# Nanobody variants against an HPt domain: what does each mutation do?

What is the target? It is an HPt (histidine-containing phosphotransfer) domain-containing protein from Rhodobacterales. HPt domains relay phosphoryl groups in bacterial signalling.

Target sequence: MEDDQIDRGALRKLLALLGNDPAELEDLLSDYYQDAPDLAQRIVDSAARGDVEALRIASHSLKSNARDFGALRLSDLCADLEKECRAGSPRDPQQAAQAIRLAEETARQALSEIEISGLSAESGD

What does its site look like? It is mostly helical. Leucines L14, L17, L18 and L28 offer greasy surface, while D21, E24, D31, D35 and D68 surround them with negative charge. H60, S61, S64 and N65 add a polar patch.

What is the binder? It is a nanobody, a single antibody domain that binds mainly through three loops, CDR1 to CDR3. Residues are numbered sequentially along each chain.

Starting binder sequence: QVKLQQSGGGLVQPGGSLRLSCAASESGISILLGGWYRQAPGNQRELVATIGASLKTNYADSVKGRFTISRDNAKNTVYLQMNNLEPGDTAVYYCNLVIKGPDIPIGEYWGQGTQVTVSS

Folding the sequences together gives this model.
């Protein structure tokens, strides 16, 4: 629950990379809001049918997207599942997929509550 | 992994034109922000132009009306068309791309630099 917090430092880094233009960060977040639920659904579907390679690929992609936006718990869950898939035998892929689905919903809600205009005012943290 | 390759540049007379190119090596990426910077010897690197994914552009006052930044997303390439060049445009030009991909963390990349010399 505390681990569901968004790393605001990651968002401040993205804002700076985008020339400190809030509209560009908002566009980038809009892409994430469309992509992340689809990736989470692919993880659920791949886990249900036992497709370890599809599961690995989708977990890798959501791990990277989540990390970029500071959704660290979601990224860690995806990294763990990806690692198990690389080893060829995920232990409980359906349970892991459900945890990821819930973490994605939570991270998406947390991201939507962050006011982009307030990111620079949180200097030092 | 991602490498930027600049091309173009060279020696030109005042009033001439040059076109700089900056291509990213990876497929399946998106350029979130493209930019050109320049640095003359002994000076700080300065912003010349930027172009966002929305195609919003910004230019330094010293180049407005003479330089045009553009992008070709199919080629993962950003361009700088430089017209009516002046000796004060002499510098090494660097491209800077902010890049996103499904398997590539969002990050900033710099090209190797391209010399532009406008002879007096």
């Amino acid at each position: 629950m505390e681990d569901d917090q968004i790393d605001r430092g990651a968002l401040r880094k993205l804002l700076a990379l985008l020339g400190n233009d809030p509209a560009e960060l908002e566009d980038l977040l809009s892409d994430y809001y469309q992509d992340a639920p689809d990736l989470a659904q692919r993880i659920v579907d791949s886990a249900a049918r036992g497709d370890v390679e599809a599961l690995r690929i989708a977990s890798h992609s959501l791990k990277s997207n989540a990390r970029d936006f500071g959704a660290l718990r979601l990224s860690d869950l995806c990294a763990d599942l990806e690692k198990e898939c690389r080893a060829g035998s995920p232990r409980d892929p359906q349970q892991a997929a459900q945890a990821i689905r819930l973490a994605e919903e939570t991270a998406r809600q947390a991201l939507s509550e962050i006011e982009i205009s307030g990111l620079s005012a949180e200097s030092g943290d | 992994q991602v490498k930027l390759q600049q091309s173009g540049g060279g020696l030109v007379q005042p009033g001439g034109s040059l076109r700089l190119s900056c291509a990213a090596s990876e497929s399946g990426i998106s350029i979130l922000l493209g930019g050109w910077y320049r640095q003359a010897p002994g000076n700080q690197r300065e912003l010349v132009a930027t172009i966002g994914a929305s195609l919003k552009t910004n230019y330094a006052d010293s180049v407005k009306g003479r330089f045009t930044i553009s992008r070709d997303n199919a080629k993962n390439t950003v361009y700088l068309q430089m017209n009516n060049l002046e000796p004060g445009d002499t510098a090494v030009y660097y491209c800077n791309l902010v890049i996103k991909g499904p398997d590539i963390p969002i990050g900033e990349y710099w090209g190797q630099g391209t010399q532009v010399t406008v002879s007096s």

How does it sit on the target? In the starting model, binder L32 and L33 (CDR1) pack on the target's leucines. In CDR2, S54 hydrogen-bonds to E24 and K56 forms a salt bridge with D21. In CDR3, V98 packs on L17, K100 pairs with D31, D103 meets H60 and S61, and I106 packs on L14, L28 and D68.

Are these measurements? No: every structure and binding outcome here is computed, and none is an experimental result.

Each variant is compared with the reference, the best design so far. The starting binder is the first reference.

## L32F

Which better describes the L32F variant, in CDR1: a stronger binder than the reference, or a weaker one?

Result: A weaker one, by prediction. L32 packs on target L18 and L28; F32 keeps only L28. K100, in CDR3, also loses its packing on L28 and its salt bridge with D31. Phenylalanine is still hydrophobic, so the likely problem is its bulk. The reference stays as it is.

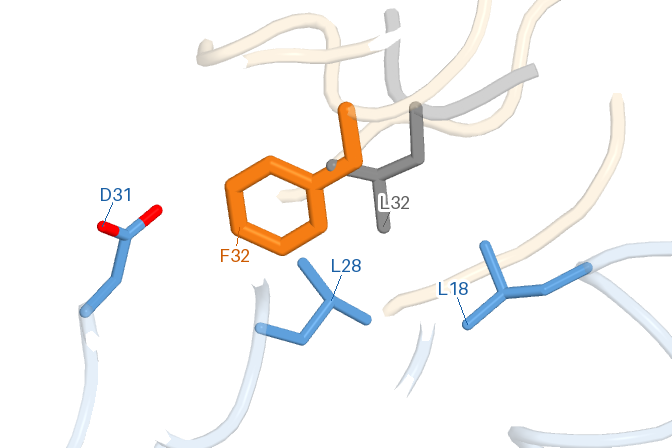
L32F beside target L18, L28 and D31, with the old side chain gray, the new one orange and the target's residues blue. In every panel, a dashed line is a polar contact in that particular model; the text counts only contacts that most of the models share.

## K100Y/E108L

Does K100Y/E108L, a pair of CDR3 mutations, cost us anything in binding to the target?

Result: Yes, much of the binding is predicted to be lost. K100 packs on L28 and pairs with D31, whereas E108 has only slight contact with L17. The model gives no reliable placement for either new residue. Tyrosine cannot replace lysine's positive charge beside an acidic patch, which may contribute, but the pair is not separated. The reference is unchanged.

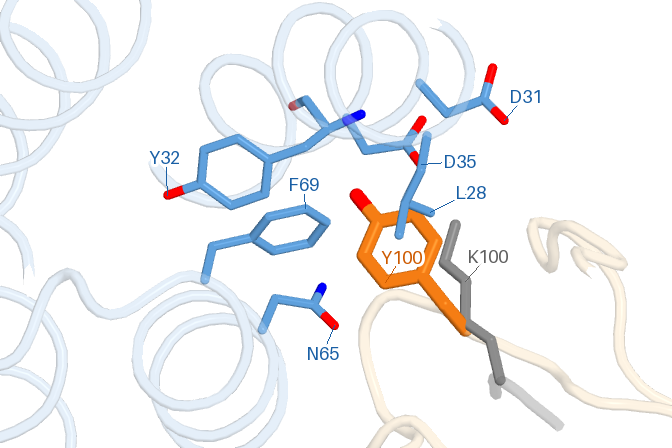
K100Y with target L28, D31, Y32, D35, N65 and F69.

## G52S

Is G52S, in CDR2, an upgrade?

Result: Yes, a predicted upgrade. G52 has no side chain to offer and only grazes E24. S52 packs on E24 and hydrogen-bonds to it, so a small polar group probably suits this acidic neighbour. The gain comes even though K100 loses its salt bridge with D31 in this model. S52 joins the reference.

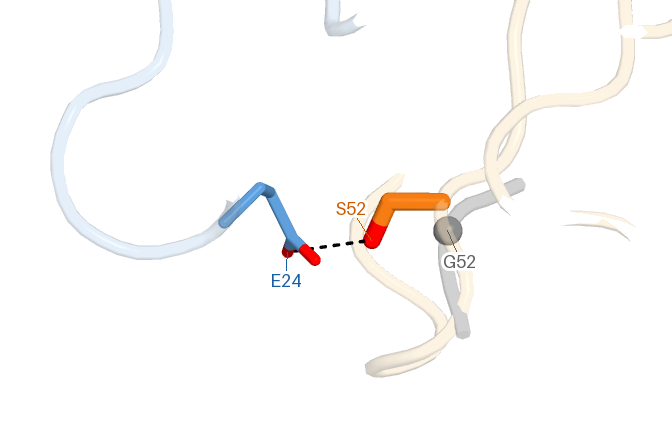
G52S beside target E24.

## K56R/I106V

Determine whether the K56R/I106V variant, changed in CDR2 and CDR3, retains, exceeds, or falls short of the binding of the reference.

Result: It is predicted to fall short. R56 keeps the positive charge but pairs with E24 instead of D21. V106 still packs on L14 and D68 and keeps its backbone hydrogen bond to D68, but exchanges L28 for L17. Valine's smaller side chain may fill the greasy pocket less well; which mutation matters more is unresolved. Neither is kept.

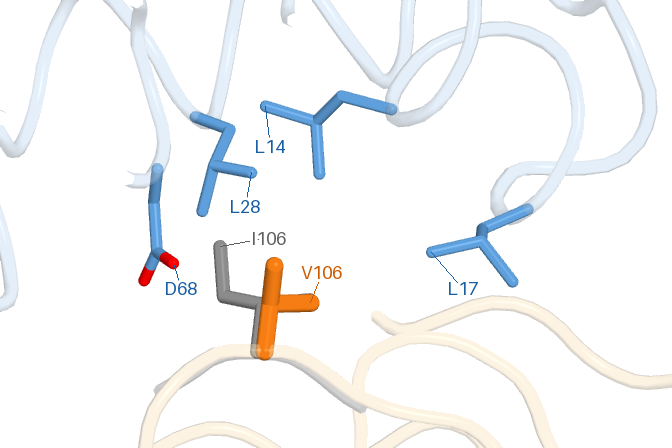
I106V with target L14, L17, L28 and D68.

## S52I/V98Y

Imagine a version of this binder that differs from the reference only by S52I/V98Y, in CDR2 and CDR3. How would its affinity for the target compare?

Result: Much lower predicted affinity than the reference. S52 bonds to E24 and V98 packs on L17, but neither replacement has a dependable modelled position. Isoleucine cannot hydrogen-bond through its side chain, and tyrosine is far bulkier than valine. Either could contribute, and the result cannot be divided between them. The reference stands.

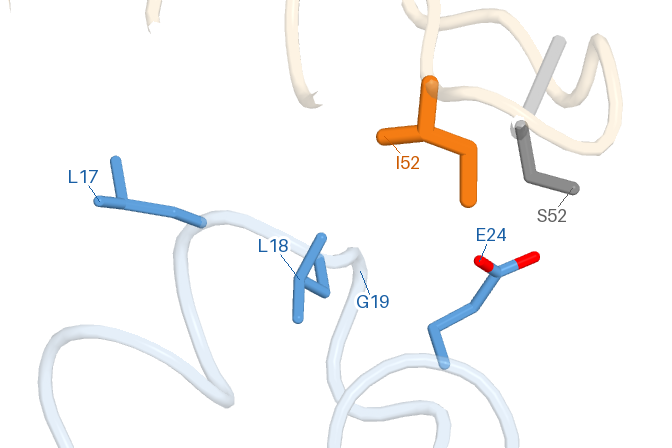
S52I with target L17, L18, G19 and E24.

## S52K

Suppose S52K were introduced into the binder's CDR2. What would happen to its binding?

Result: It would probably weaken a great deal, according to the prediction. K52 still packs on E24 but loses the hydrogen bond there. It forms a salt bridge with D21, while K56 loses its own. The added charge thus seems to displace an existing partnership rather than add one. S52 remains in the reference.

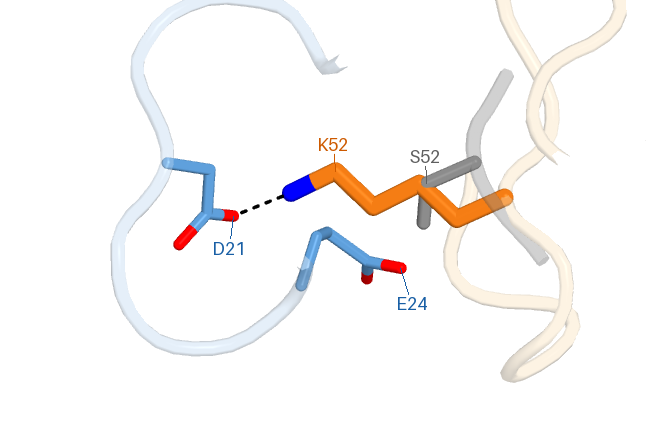
S52K beside target D21 and E24.

## I104Y/P105D

Which better describes the I104Y/P105D variant, with neighbouring CDR3 mutations: a stronger binder than the reference, or a weaker one?

Result: A stronger one, by prediction. I104 only brushes S64, whereas Y104 packs on D35, L39, S61 and N65. K100 also gains a salt bridge with D35. D105 sits near D68, a like charge that should not help by itself. Tyrosine's broad aromatic ring plausibly suits this mixed surface, though the gain belongs to the pair as tested. Both mutations enter the reference.

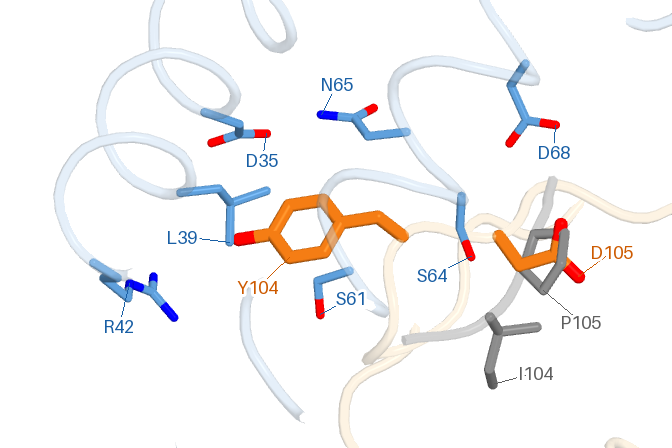
I104Y and P105D, with the old binder laid onto the new pose, near target D35, L39, R42, S61, S64, N65 and D68.

## S30K/L33Y

Does S30K/L33Y, a pair of CDR1 mutations, cost us anything in binding to the target?

Result: No, it is predicted to gain binding. S30 has no steady contact with the target; K30 forms a salt bridge with D31. L33 packs on L18, and Y33 keeps that contact while adding G19. L32 gives up L18 but still packs on L28. Opposite charges offer a likely reason for K30 to help, though its share is not isolated. Both mutations are carried forward.

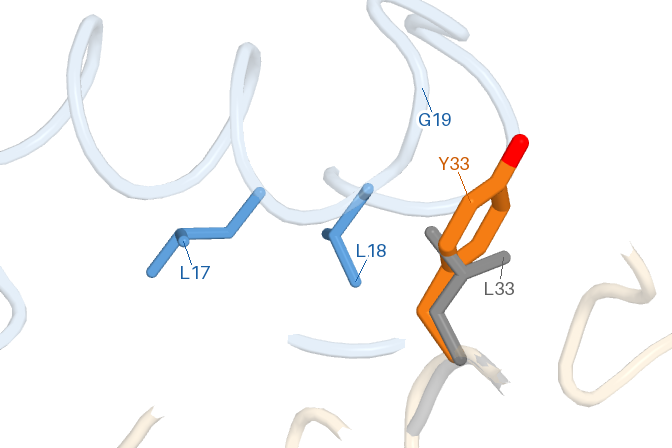
L33Y with target L17, L18 and G19.

## K56R/D105P

Is K56R/D105P, in CDR2 and CDR3, an upgrade?

Result: No, a predicted downgrade. R56 keeps the salt bridge with D21, and P105 removes the like charge near D68, so the local changes do not explain the loss. Elsewhere, K100 trades its salt bridge with D35 for a hydrogen bond to N65, and Y104 loses its packing on D35. D103 and Y104 gain backbone hydrogen bonds to H60 and S64, while D103's side-chain bond to H60 disappears. The disturbed CDR3 may be responsible. The reference keeps K56 and D105.

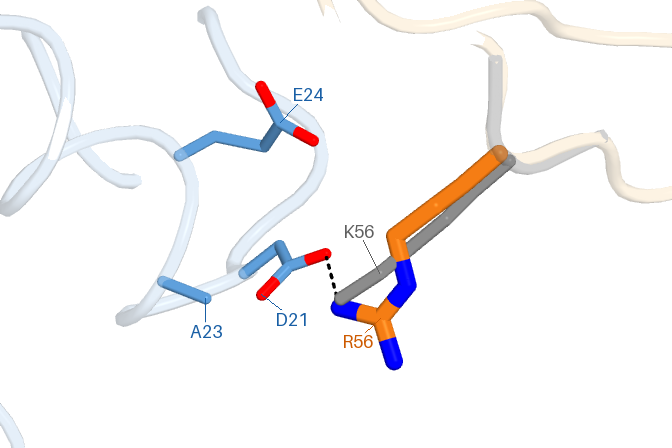
K56R with target D21, A23 and E24.

## Y104Q

Determine whether the Y104Q variant, changed in CDR3, retains, exceeds, or falls short of the binding of the reference.

Result: It is predicted to fall short. Q104 still packs on S61 and N65 but loses D35 and L39, and D103 loses its hydrogen bond to H60. Glutamine is polar but has no aromatic ring, which probably leaves less surface to cover this patch. As a single mutation, it supports tyrosine over glutamine here. Y104 stays.

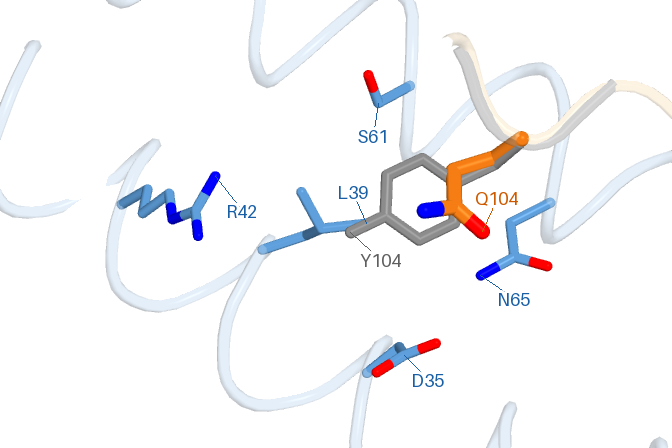
Y104Q with target D35, L39, R42, S61 and N65.

## Y33I

Imagine a version of this binder that differs from the reference only by Y33I, in CDR1. How would its affinity for the target compare?

Result: Lower predicted affinity than the reference. I33 packs on L18 but loses G19. L32 regains L18, which evidently does not compensate. Isoleucine is hydrophobic but smaller than tyrosine and not aromatic, a plausible reason for the loss. Y33 stays.

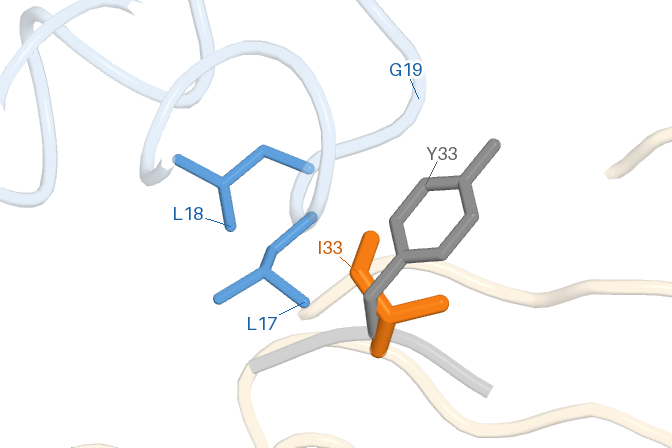
Y33I with target L17, L18 and G19.

## L32Q/E108R

Suppose L32Q/E108R were introduced into the binder, in CDR1 and CDR3. What would happen to its binding?

Result: It would probably weaken severely, according to the prediction. Q32 still packs on L28 and R108 on L17, as the residues they replace do. K100 moves its salt bridge from D35 to D68 and gains a hydrogen bond to N65, while Y104 loses D35. Polar glutamine is likely a poorer match for leucine, but the two mutations cannot be told apart. The reference is unchanged.

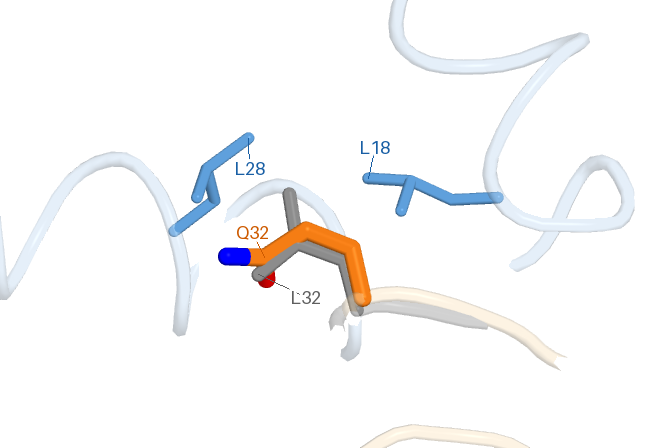
L32Q beside target L18 and L28.

## K56H/V98I

Which better describes the K56H/V98I variant, changed in CDR2 and CDR3: a stronger binder than the reference, or a weaker one?

Result: A weaker one, by prediction. H56 exchanges the salt bridge with D21 for a hydrogen bond to E24, while I98 packs on L17 just as V98 does. Histidine is usually less positively charged than lysine, so a weaker charge match is a reasonable suspicion, not an isolated cause. Neither mutation is kept.

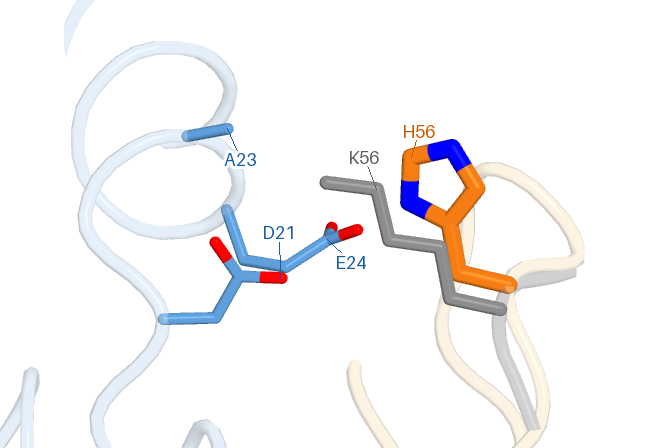
K56H with target D21, A23 and E24.

## Y33D/A53H

Does Y33D/A53H, in CDR1 and CDR2, cost us anything in binding to the target?

Result: Yes, a large loss is predicted. D33 gives up the packing on L18 and G19 and places a negative charge near E24. H53 gains a hydrogen bond to D31, but K100 loses its salt bridge with D35, and Y104 loses D35 and L39. Repulsion between like charges probably contributes, although the mutations are tested only together. The reference stays as it is.

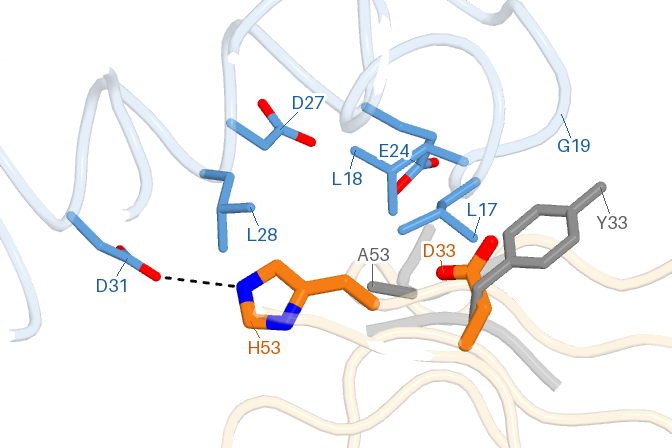
Y33D and A53H with target L17, L18, G19, E24, D27, L28 and D31.

## D103S

Is D103S, in CDR3, an upgrade?

Result: No, more of a sidegrade, with predicted binding about the same. D103 packs on H60 and hydrogen-bonds to it; S103 has only slight contact with H60, S61 and S64. D105 also moves out of its unfavourable closeness to D68, which may offset the lost bond. The reference keeps D103.

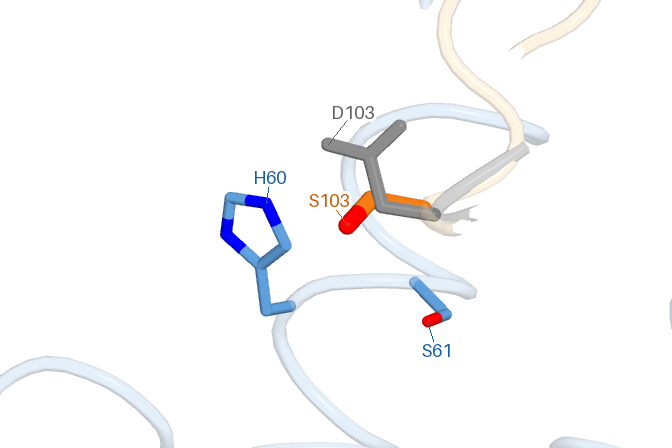
D103S beside target H60 and S61.

## Which design finishes best?

The best design is the reference carrying S30K, L33Y, G52S, I104Y and P105D. Its predicted binding is far better than the starting binder's, and its modelled interface is confident.

Final binder sequence: QVKLQQSGGGLVQPGGSLRLSCAASESGIKILYGGWYRQAPGNQRELVATISASLKTNYADSVKGRFTISRDNAKNTVYLQMNNLEPGDTAVYYCNLVIKGPDYDIGEYWGQGTQVTVSS

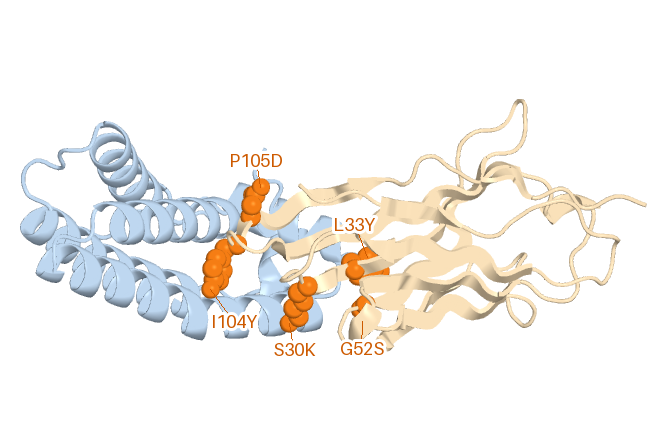
The whole final complex, with the target pale blue, the binder pale orange and the side chains that differ from the start shown as orange spheres.

## What does this target want from a binder?

The predictions favor greasy side chains against the leucines, ringed by positive and small polar groups facing the acids. In CDR1, leucine at 32 does better than phenylalanine; glutamine fails there only alongside another mutation. Tyrosine at 33 beats isoleucine in a direct test, and aspartate there looks risky. Lysine at 30 fits D31, but its benefit comes as part of a pair.

In CDR2, serine at 52 suits E24 better than glycine or lysine. Lysine at 56 is the safest choice facing D21, since the arginine and histidine variants all fall short, though always with a second mutation.

In CDR3, tyrosine at 104 is favored over glutamine. Lysine at 100 suits the acidic D31 and D35, valine at 98 suits L17, and isoleucine at 106 suits L14 and L28, but their replacements are tested only in pairs. Position 103 tolerates serine. Aspartate at 105 belongs to the best design despite its closeness to D68, so its own value remains unclear.

What should be avoided? Chiefly, negative charge near E24, extra lysine that competes for D21, and the loss of broad aromatic packing at 33 and 104.